Mutations in a minibinder against a Streptococcus suis DUF4304 protein

The target is a DUF4304 domain-containing protein from Streptococcus suis.

Target sequence: MESKEFKKIVSEVLLQNGFTIKHRKYCLEDDSLIVFINFQKSNFSNSYYINYYFMIKSLHSKIQKLVIKDKDFEGRIHHYTLSGKTSGDFNLDEVYHEDIKYSIQKGIDKKLNQHLMKE

Starting binder sequence: MSKKEEILKIKDEALEVLGEVLRKKLKIDNPEPEAISFKDSKGKIHKVAREEDLEKMSEKEIEEFLKKLKEILKELELIDKN

The two are predicted to dock like this:
């Protein structure tokens, strides 16, 4: 899969879930919190990491730009395949469209996972 | 309780409250924050996910992190109440 196609799939899911683009990042915020997501290209394989970062607005005196160095918390959206495989990266040589959508949705919506496990 | 043990306990509390706040305020139900990022007084960035990350820090850096972590938890608890 090409990088442009991968980023388009991720972008569509994030935008559909209320994220907006600010300062070349996907952002979701209210009056107290900012969440932002970026792509990190691997230096060692044809892979991406999808990082998310959290800022508590009251801990920062002035927020004029979203700078990764000002994050208070961080994590990664993991790659989950519908077959049950898990990894920390999205290897573009082996990703599928449906698995990408599932992984991003799962990383931002615990309700989807709980719904699938509900009896 | 040692300073490192106190830090790990407060870190776990902060991550729990962050999860509740994200779910309540931003409707993010599966935010898997893995680490707290901390910028010390000299501008150095530390990423703290587990105890071994603390072992790489000086006693002064640990004291600064504990102070910052208490600030983080206090602010998250205020946000959670609103």
């Amino acid at each position: 899969m090409e990088s442009k196609e991968f980023k388009k799939i991720v972008s569509e899911v994030l935008l559909q879930n209320g994220f907006t683009i600010k300062h070349r990042k996907y952002c979701l915020e209210d009056d107290s919190l900012i969440v932002f997501i970026n792509f990190q290209k691997s230096n060692f394989s044809n892979s991406y990491y999808i990082n998310y970062y959290f800022m508590i607005k009251s801990l920062h005196s002035k927020i004029q730009k979203l700078v990764i160095k000002d994050k208070d918390f961080e994590g990664r959206i993991h790659h989950y395949t519908l077959s049950g495989k898990t990894s920390g990266d999205f290897n573009l040589d082996e990703v599928y469209h449906e698995d990408i959508k599932y992984s991003i949705q799962k990383g931002i919506d615990k309700k989807l996972n709980q719904h699938l496990m509900k009896e | 309780m040692s300073k490192k043990e106190e830090i790990l306990k407060i870190k776990d509390e902060a991550l729990e409250v962050l999860g509740e706040v994200l779910r309540k305020k931003l409707k993010i139900d599966n935010p898997e924050p893995e680490a707290i990022s901390f910028k010390d007084s000299k501008g150095k960035i530390h990423k703290v996910a587990r105890e071994e990350d603390l072992e790489k820090m000086s006693e002064k850096e640990i004291e600064e992190f504990l102070k910052k972590l208490k600030e983080i938890l206090k602010e998250l608890e205020l946000i959670d109440k609103n």

All structures and all effects on binding described here are computed predictions, not measurements.

Round 1 introduces I72E/I79T into the starting binder, the initial parent. Both sites lie in helix 3, where I72 rests on target L59 and F73, and I79 on target S32. The predicted effect on target engagement is a large reduction, and the parent is kept. The variant has no reliable pose. A carboxylate beside hydrophobic residues and the acidic target D72 is a plausible cause, although I79T may contribute.

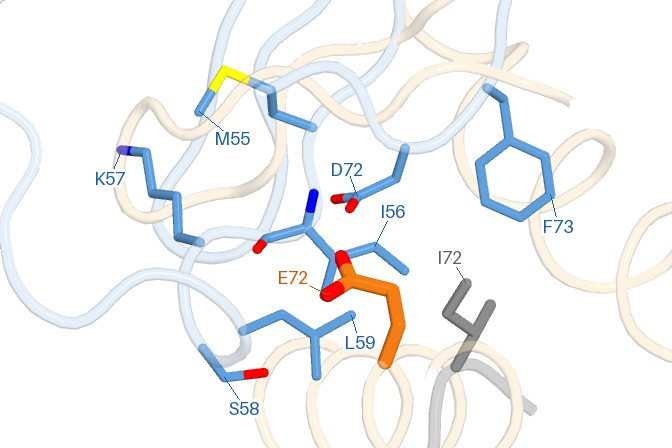
I72E overlaid on the parent's pose near target L59, D72 and F73, with the old side chain gray, the new one orange and target residues blue. These views use one predicted model apiece and draw its polar contacts as dashes; the discussion ignores those that don't recur across predictions.

Round 2 tests K27G/P31M/K68R. In the binder's loop after helix 1, K27 grazes target I108 and P31 grazes target Y52, while K68 in helix 3 just reaches target L59 and D72. The model suggests higher affinity than before, and the variant becomes the parent. M31 packs against target Y52, F54 and I108, R68 meets target L59 and forms a salt bridge with target D72, and G27 remains peripheral. Methionine probably fills a hydrophobic space that proline leaves open, but the individual contributions are not separated.

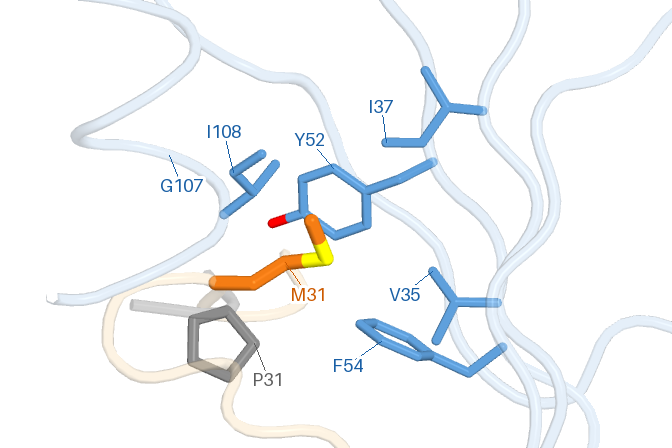
P31M with target Y52, F54 and I108.

Round 3 makes I28L/E34P/E75A. Binder I28, in the loop, contacts target L28 and I108. Binder E34, in strand 1, pairs with the backbone of target E74 and hydrogen-bonds to target H78, and E75 in helix 3 hydrogen-bonds to target S58. Scoring suggests essentially unchanged binding, so the parent stays. Those hydrogen bonds disappear, while the new leucine adds target V35 and P34 lies against target F54 and F73. Added nonpolar contact may offset the polar losses.

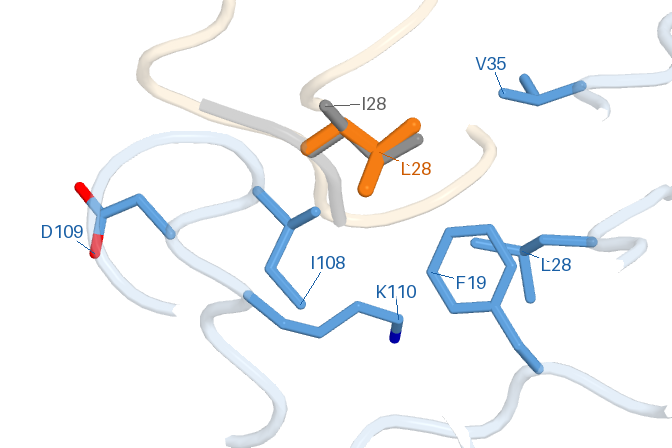
Binder I28L with target L28, V35 and I108.

Round 4 examines D29T/I36A. The loop residue D29 lies against target K110, and I36 in strand 1 against target F73. Predicted engagement is comparable to that of the parent, which is retained. T29 hydrogen-bonds to the backbone of target D109 and contacts target K111. A36 still reaches target F73, so a large side chain seems unnecessary there.

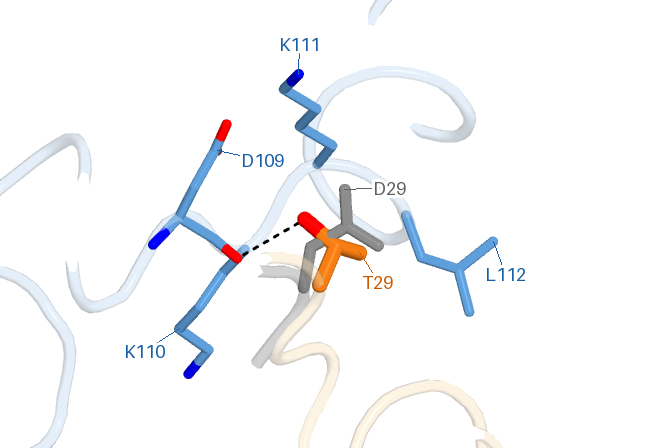
D29T with target D109, K110 and K111.

Round 5 brings in L15M/I45V. L15 in helix 1 touches target F73, and I45 in strand 2 touches target K69. The model leaves affinity about where it was, and neither mutation is kept. M15 preserves its contact, whereas the shorter V45 nearly loses its own. Both sites appear to tolerate a conservative nonpolar exchange.

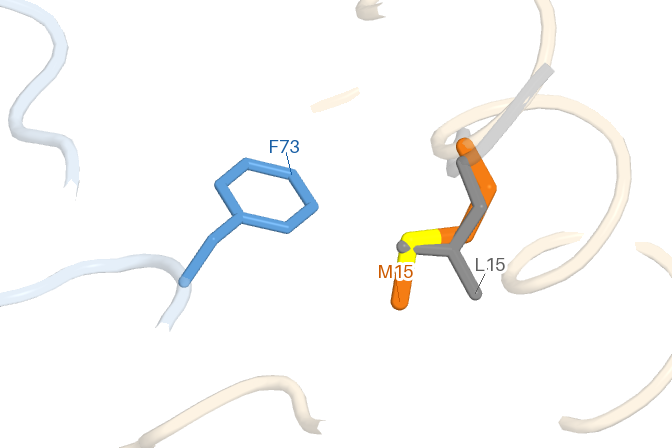
L15M beside target F73.

Round 6 combines L18M/P33E/E71S. L18 in helix 1 contacts target F73, P33 in the loop contacts target F54 and F73, and E71 in helix 3 skims target L59. Scoring suggests poorer binding, and the parent stands. M18 spreads over target F54, I56 and F73, and S71 remains marginal. E33 gains a backbone hydrogen bond to target Y52 and keeps target F54 but leaves target F73. Replacing a rigid proline with a charge beside aromatic rings may cost more than the new contacts return.

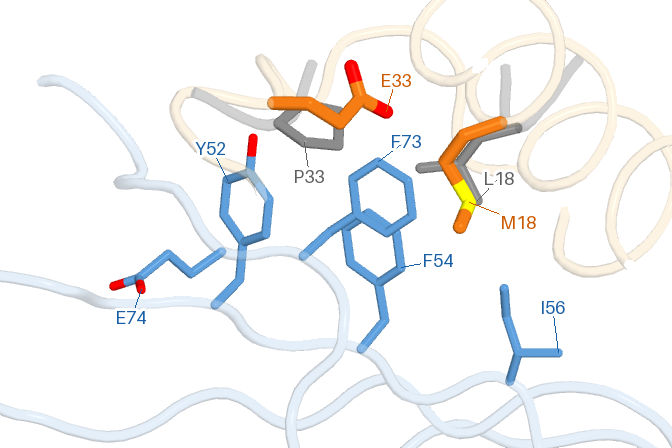
P33E and L18M with target Y52, F54, I56 and F73.

Round 7 tests L26N/M31Y/E34L. L26, in helix 1, sits on target L28, E29 and D30, M31 on target Y52, F54 and I108, and E34 pairs with target E74. Predicted engagement falls far below that of the parent, which is kept. N26 makes only glancing contact, Y31 lies against target K106 and K110 instead, and L34 contacts target Y52 without the strand pairing. Since round 3 tolerates losing that pairing, the lost hydrophobic packing at binder positions 26 and 31 is the likelier explanation.

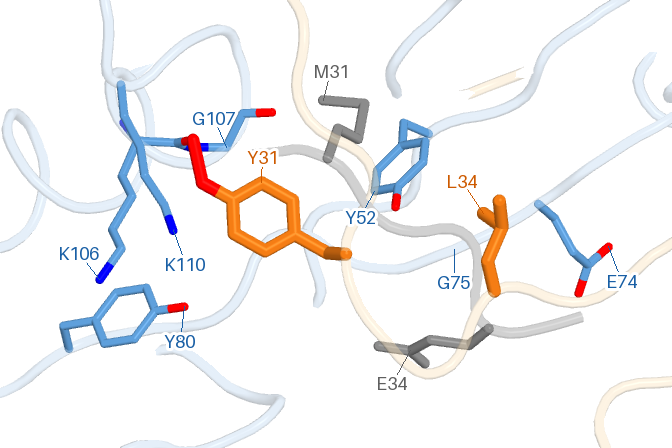
M31Y and E34L with target Y52, E74, K106 and K110, the parent overlaid on the variant's pose.

Round 8 applies D29T/I72K. D29 contacts target K110, and I72 contacts target I56, L59 and F73. The model suggests much the same affinity, leaving the parent in place. T29 hydrogen-bonds to the backbone of target D109. K72 keeps target L59 and F73, presumably through its aliphatic stem, and forms a salt bridge with target D72. Binder K39 also pairs with target D70, but binder R68 loses its bridge to target D72, so the gains may largely be an exchange.

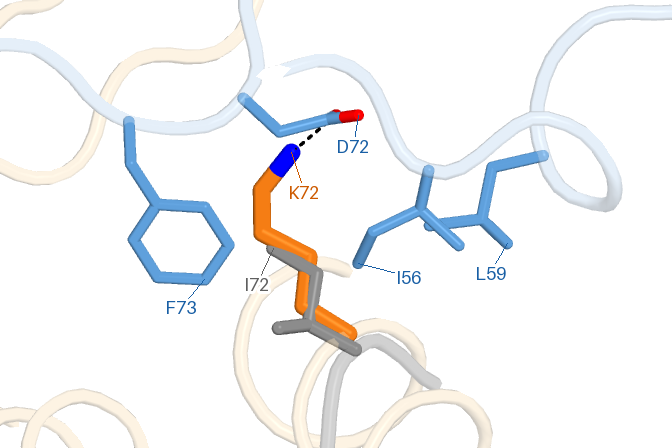
I72K with target I56, L59, D72 and F73.

Round 9 introduces L15Y/I28L/I36V. Binder L15 and I36 both touch target F73, and binder I28 touches target L28 and I108. Scoring suggests better binding, and this variant is the new parent. Y15 and V36 stay on target F73, while binder L28 extends to target F19 and V35. Leucine's shape may fit this hydrophobic patch better, though I28L brings no net gain in the round 3 combination and cannot be credited alone.

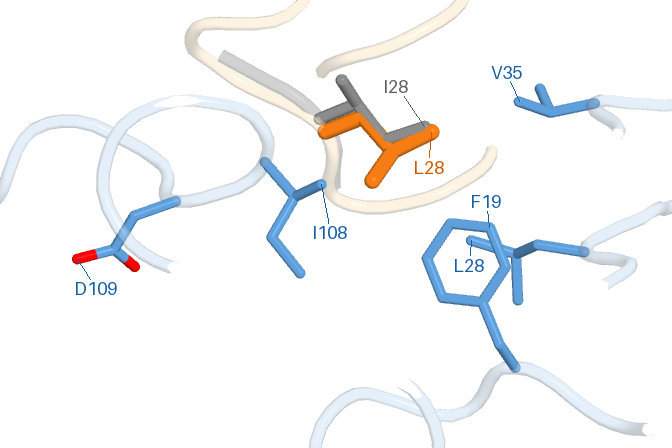
Binder I28L with target F19, L28, V35 and I108.

Round 10 makes L18E/M31S/I79V. L18 rests on target F54 and F73, M31 on target Y52, F54 and I108, and I79 on target S32. The predicted effect is sharply reduced engagement, and the parent is unchanged. The model cannot place the variant with confidence. A charge at binder position 18 and a short polar residue at 31 probably both undermine packing around target F54, and an effect of I79V is not excluded.

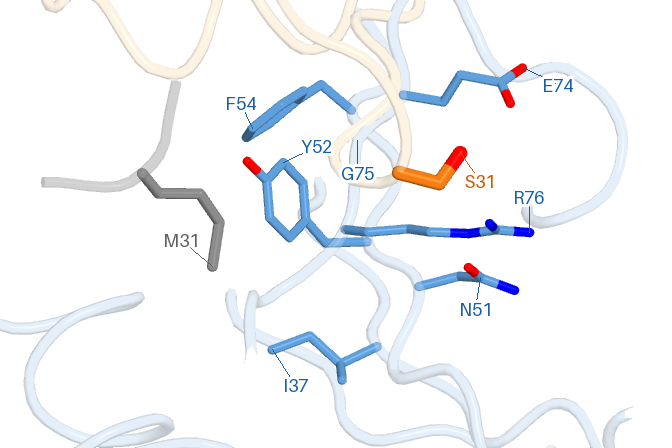
M31S overlaid on the parent's pose near target Y52 and F54.

Round 11 examines A14L/M31K/I72V. A14 in helix 1 contacts target F73, M31 occupies its hydrophobic site, and I72 contacts target I56, L59 and F73. The model suggests much lower affinity, so the parent remains. L14, despite its size, scarcely reaches target F73, K31 retains only target Y52, and V72 loses target I56. Lysine is about as long as methionine, but its charge is probably unwelcome between target F54 and I108.

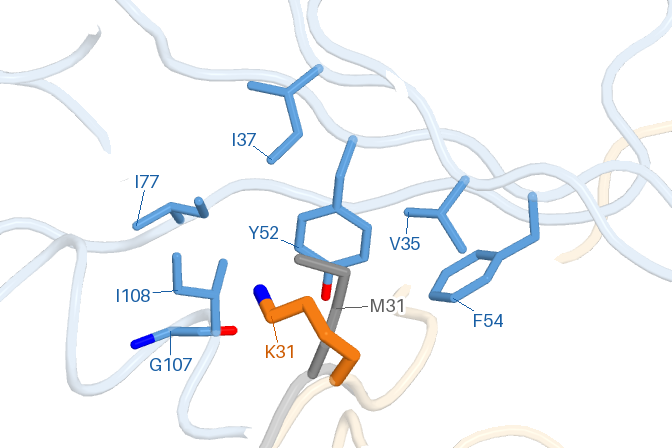
M31K with target Y52, F54 and I108.

Round 12 tests Y15L/M31F/S37Y. Y15 touches target F73, and M31 touches target Y52, F54 and I108. S37, in strand 1, lies against target K71, pairs with the backbone of target D72 and hydrogen-bonds to target E74. Scoring suggests far poorer binding, and the variant is set aside. L15 and Y37 keep those interactions. F31 contacts target V35, Y52, I77, G107 and I108, but not F54, and binder K47 no longer packs against target E74. The contacts do not clearly explain so large a loss, though either new ring could be too bulky.

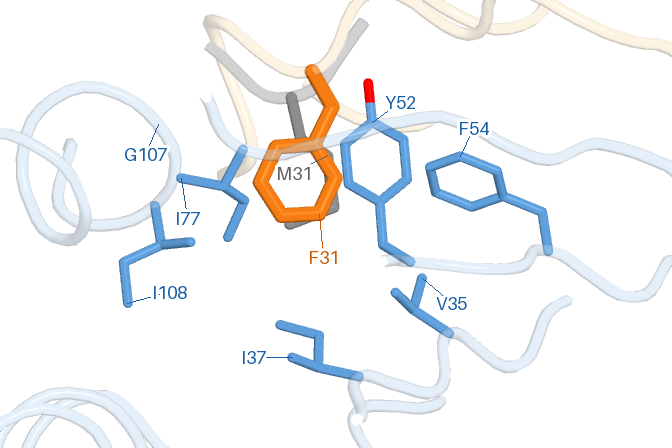
M31F with target V35, Y52, F54, I77 and I108.

Round 13 brings in S37A/R68K. S37 bonds to target D72 and E74, and R68 contacts target L59 and forms a salt bridge with target D72. Predicted engagement is comparable, and the parent is retained. A37 keeps the backbone pairing but not the bond to target E74, and K68 withdraws to the margin. Neither side-chain interaction seems essential, which indirectly points to P31M or K27G as the source of the gain in round 2.

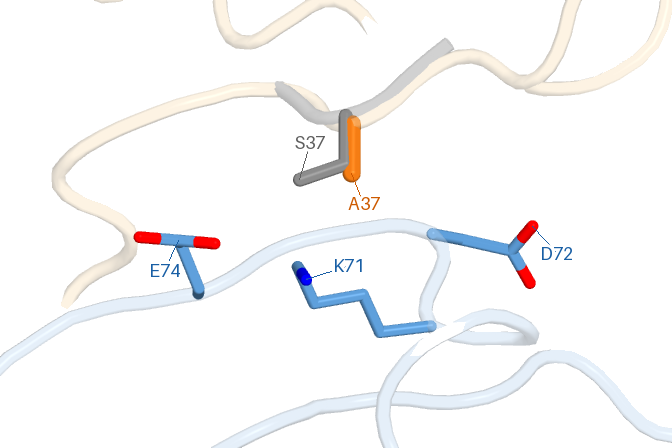
S37A with target K71, D72 and E74.

Round 14 combines L18N/L26T/V36E. L18 contacts target F54 and F73, L26 contacts target L28, E29 and D30, and V36 contacts target F73. The model puts affinity far lower than before, and the parent stays. No dependable pose emerges. Each mutation makes a nonpolar contact residue polar, which probably disfavors its burial, but their shares are unknown.

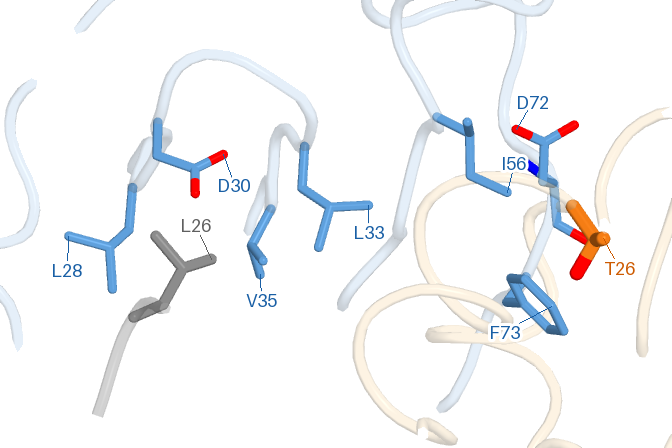
L26T overlaid on the parent's pose near target L28, D30, L33 and V35.

Round 15 applies D29T/I72K to the round 9 parent. Here D29 contacts target K110 and K111, bonding to the latter's backbone, and I72 contacts target I56, L59 and F73. Scoring suggests better binding, and the variant becomes the parent. T29 pairs with the backbone of target I108 and hydrogen-bonds to target D109. As in round 8, K72 takes over target D72 from binder R68, and binder K39 pairs with target D70. Because the same mutations are neutral in that round, the benefit appears to depend on the background, perhaps on how the neighboring binder L28 positions the loop.

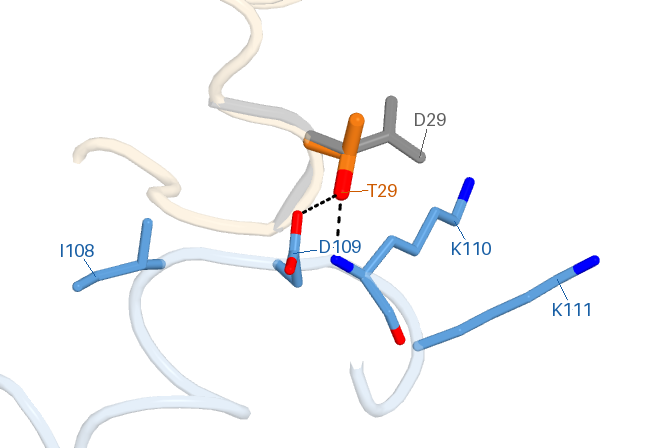
D29T with target I108, D109, K110 and K111.

Round 16 introduces K25R/L28Q/V36P. Binder K25 in helix 1 grazes target D30, binder L28 contacts target F19, L28, V35 and I108, and V36 contacts target F73. Predicted engagement is greatly reduced, and the parent is kept. R25 gains a salt bridge with target D30 and a hydrogen bond to target S32. Q28 bonds to the backbone of target N17 but abandons target F19, V35 and I108, and binder T29 loses its pairing with target I108. P36 still touches target F73, although proline may distort the strand. The polar gains seem unable to replace the hydrophobic packing.

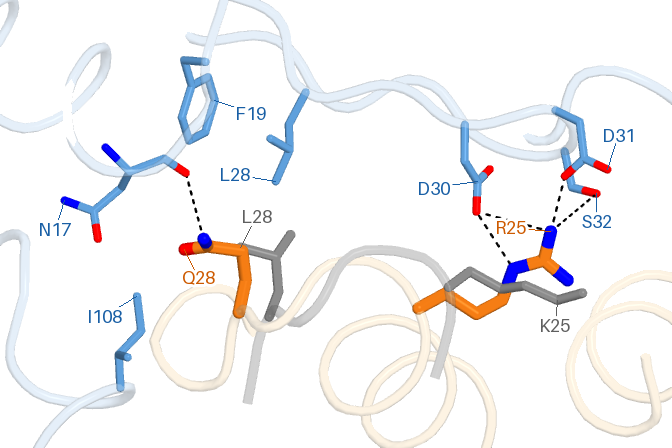
Binder L28Q and K25R with target N17, F19, L28, D30, S32 and I108.

The best design overall is that of round 15, which carries L15Y/K27G/I28L/D29T/P31M/I36V/K68R/I72K. It has a confidently modelled interface and is predicted to bind far better than the starting binder.

Final binder sequence: MSKKEEILKIKDEAYEVLGEVLRKKLGLTNMEPEAVSFKDSKGKIHKVAREEDLEKMSEKEIEEFLKRLKEKLKELELIDKN

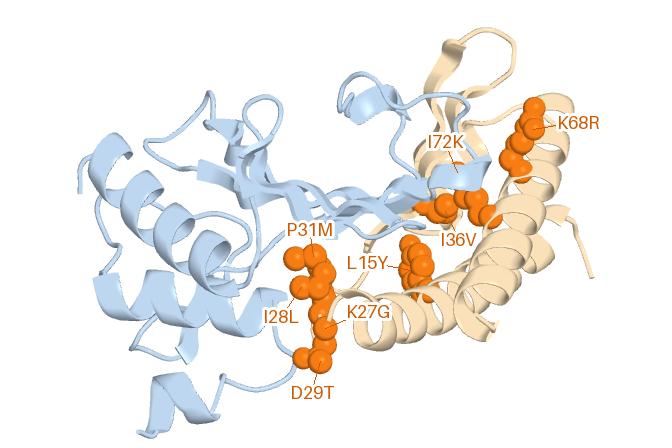
The final complex, with the target pale blue, the binder pale orange and side chains that differ from the start as orange spheres.

Taken together, the predictions favor a binder that covers this target's hydrophobic surface with nonpolar side chains of suitable shape. They favor methionine at binder position 31 against target Y52, F54 and I108, and leucine at 28 against target F19, L28, V35 and I108. Leucine is also favored at binder positions 18 and 26, with a small or medium nonpolar residue at 36 helping to cover target F73, while 15 accepts leucine, methionine or tyrosine. Around this core, the preferred design pairs binder strand 1 with the backbone of target D72 and E74, places threonine at 29 beside target I108 and D109, and uses lysine at 72 to combine packing with a salt bridge to target D72.

The predictions disfavor polar or charged replacements at binder positions 18, 26, 28 and 31, aromatic rings at 31, and glutamate at 33, 36 or 72. Shortening binder I79 is also suspect. Each of these warnings rests on combined mutations. Side-chain bonds from binder positions 37, 68 and 75 appear dispensable, and a new peripheral salt bridge is not expected to make up for lost hydrophobic contact.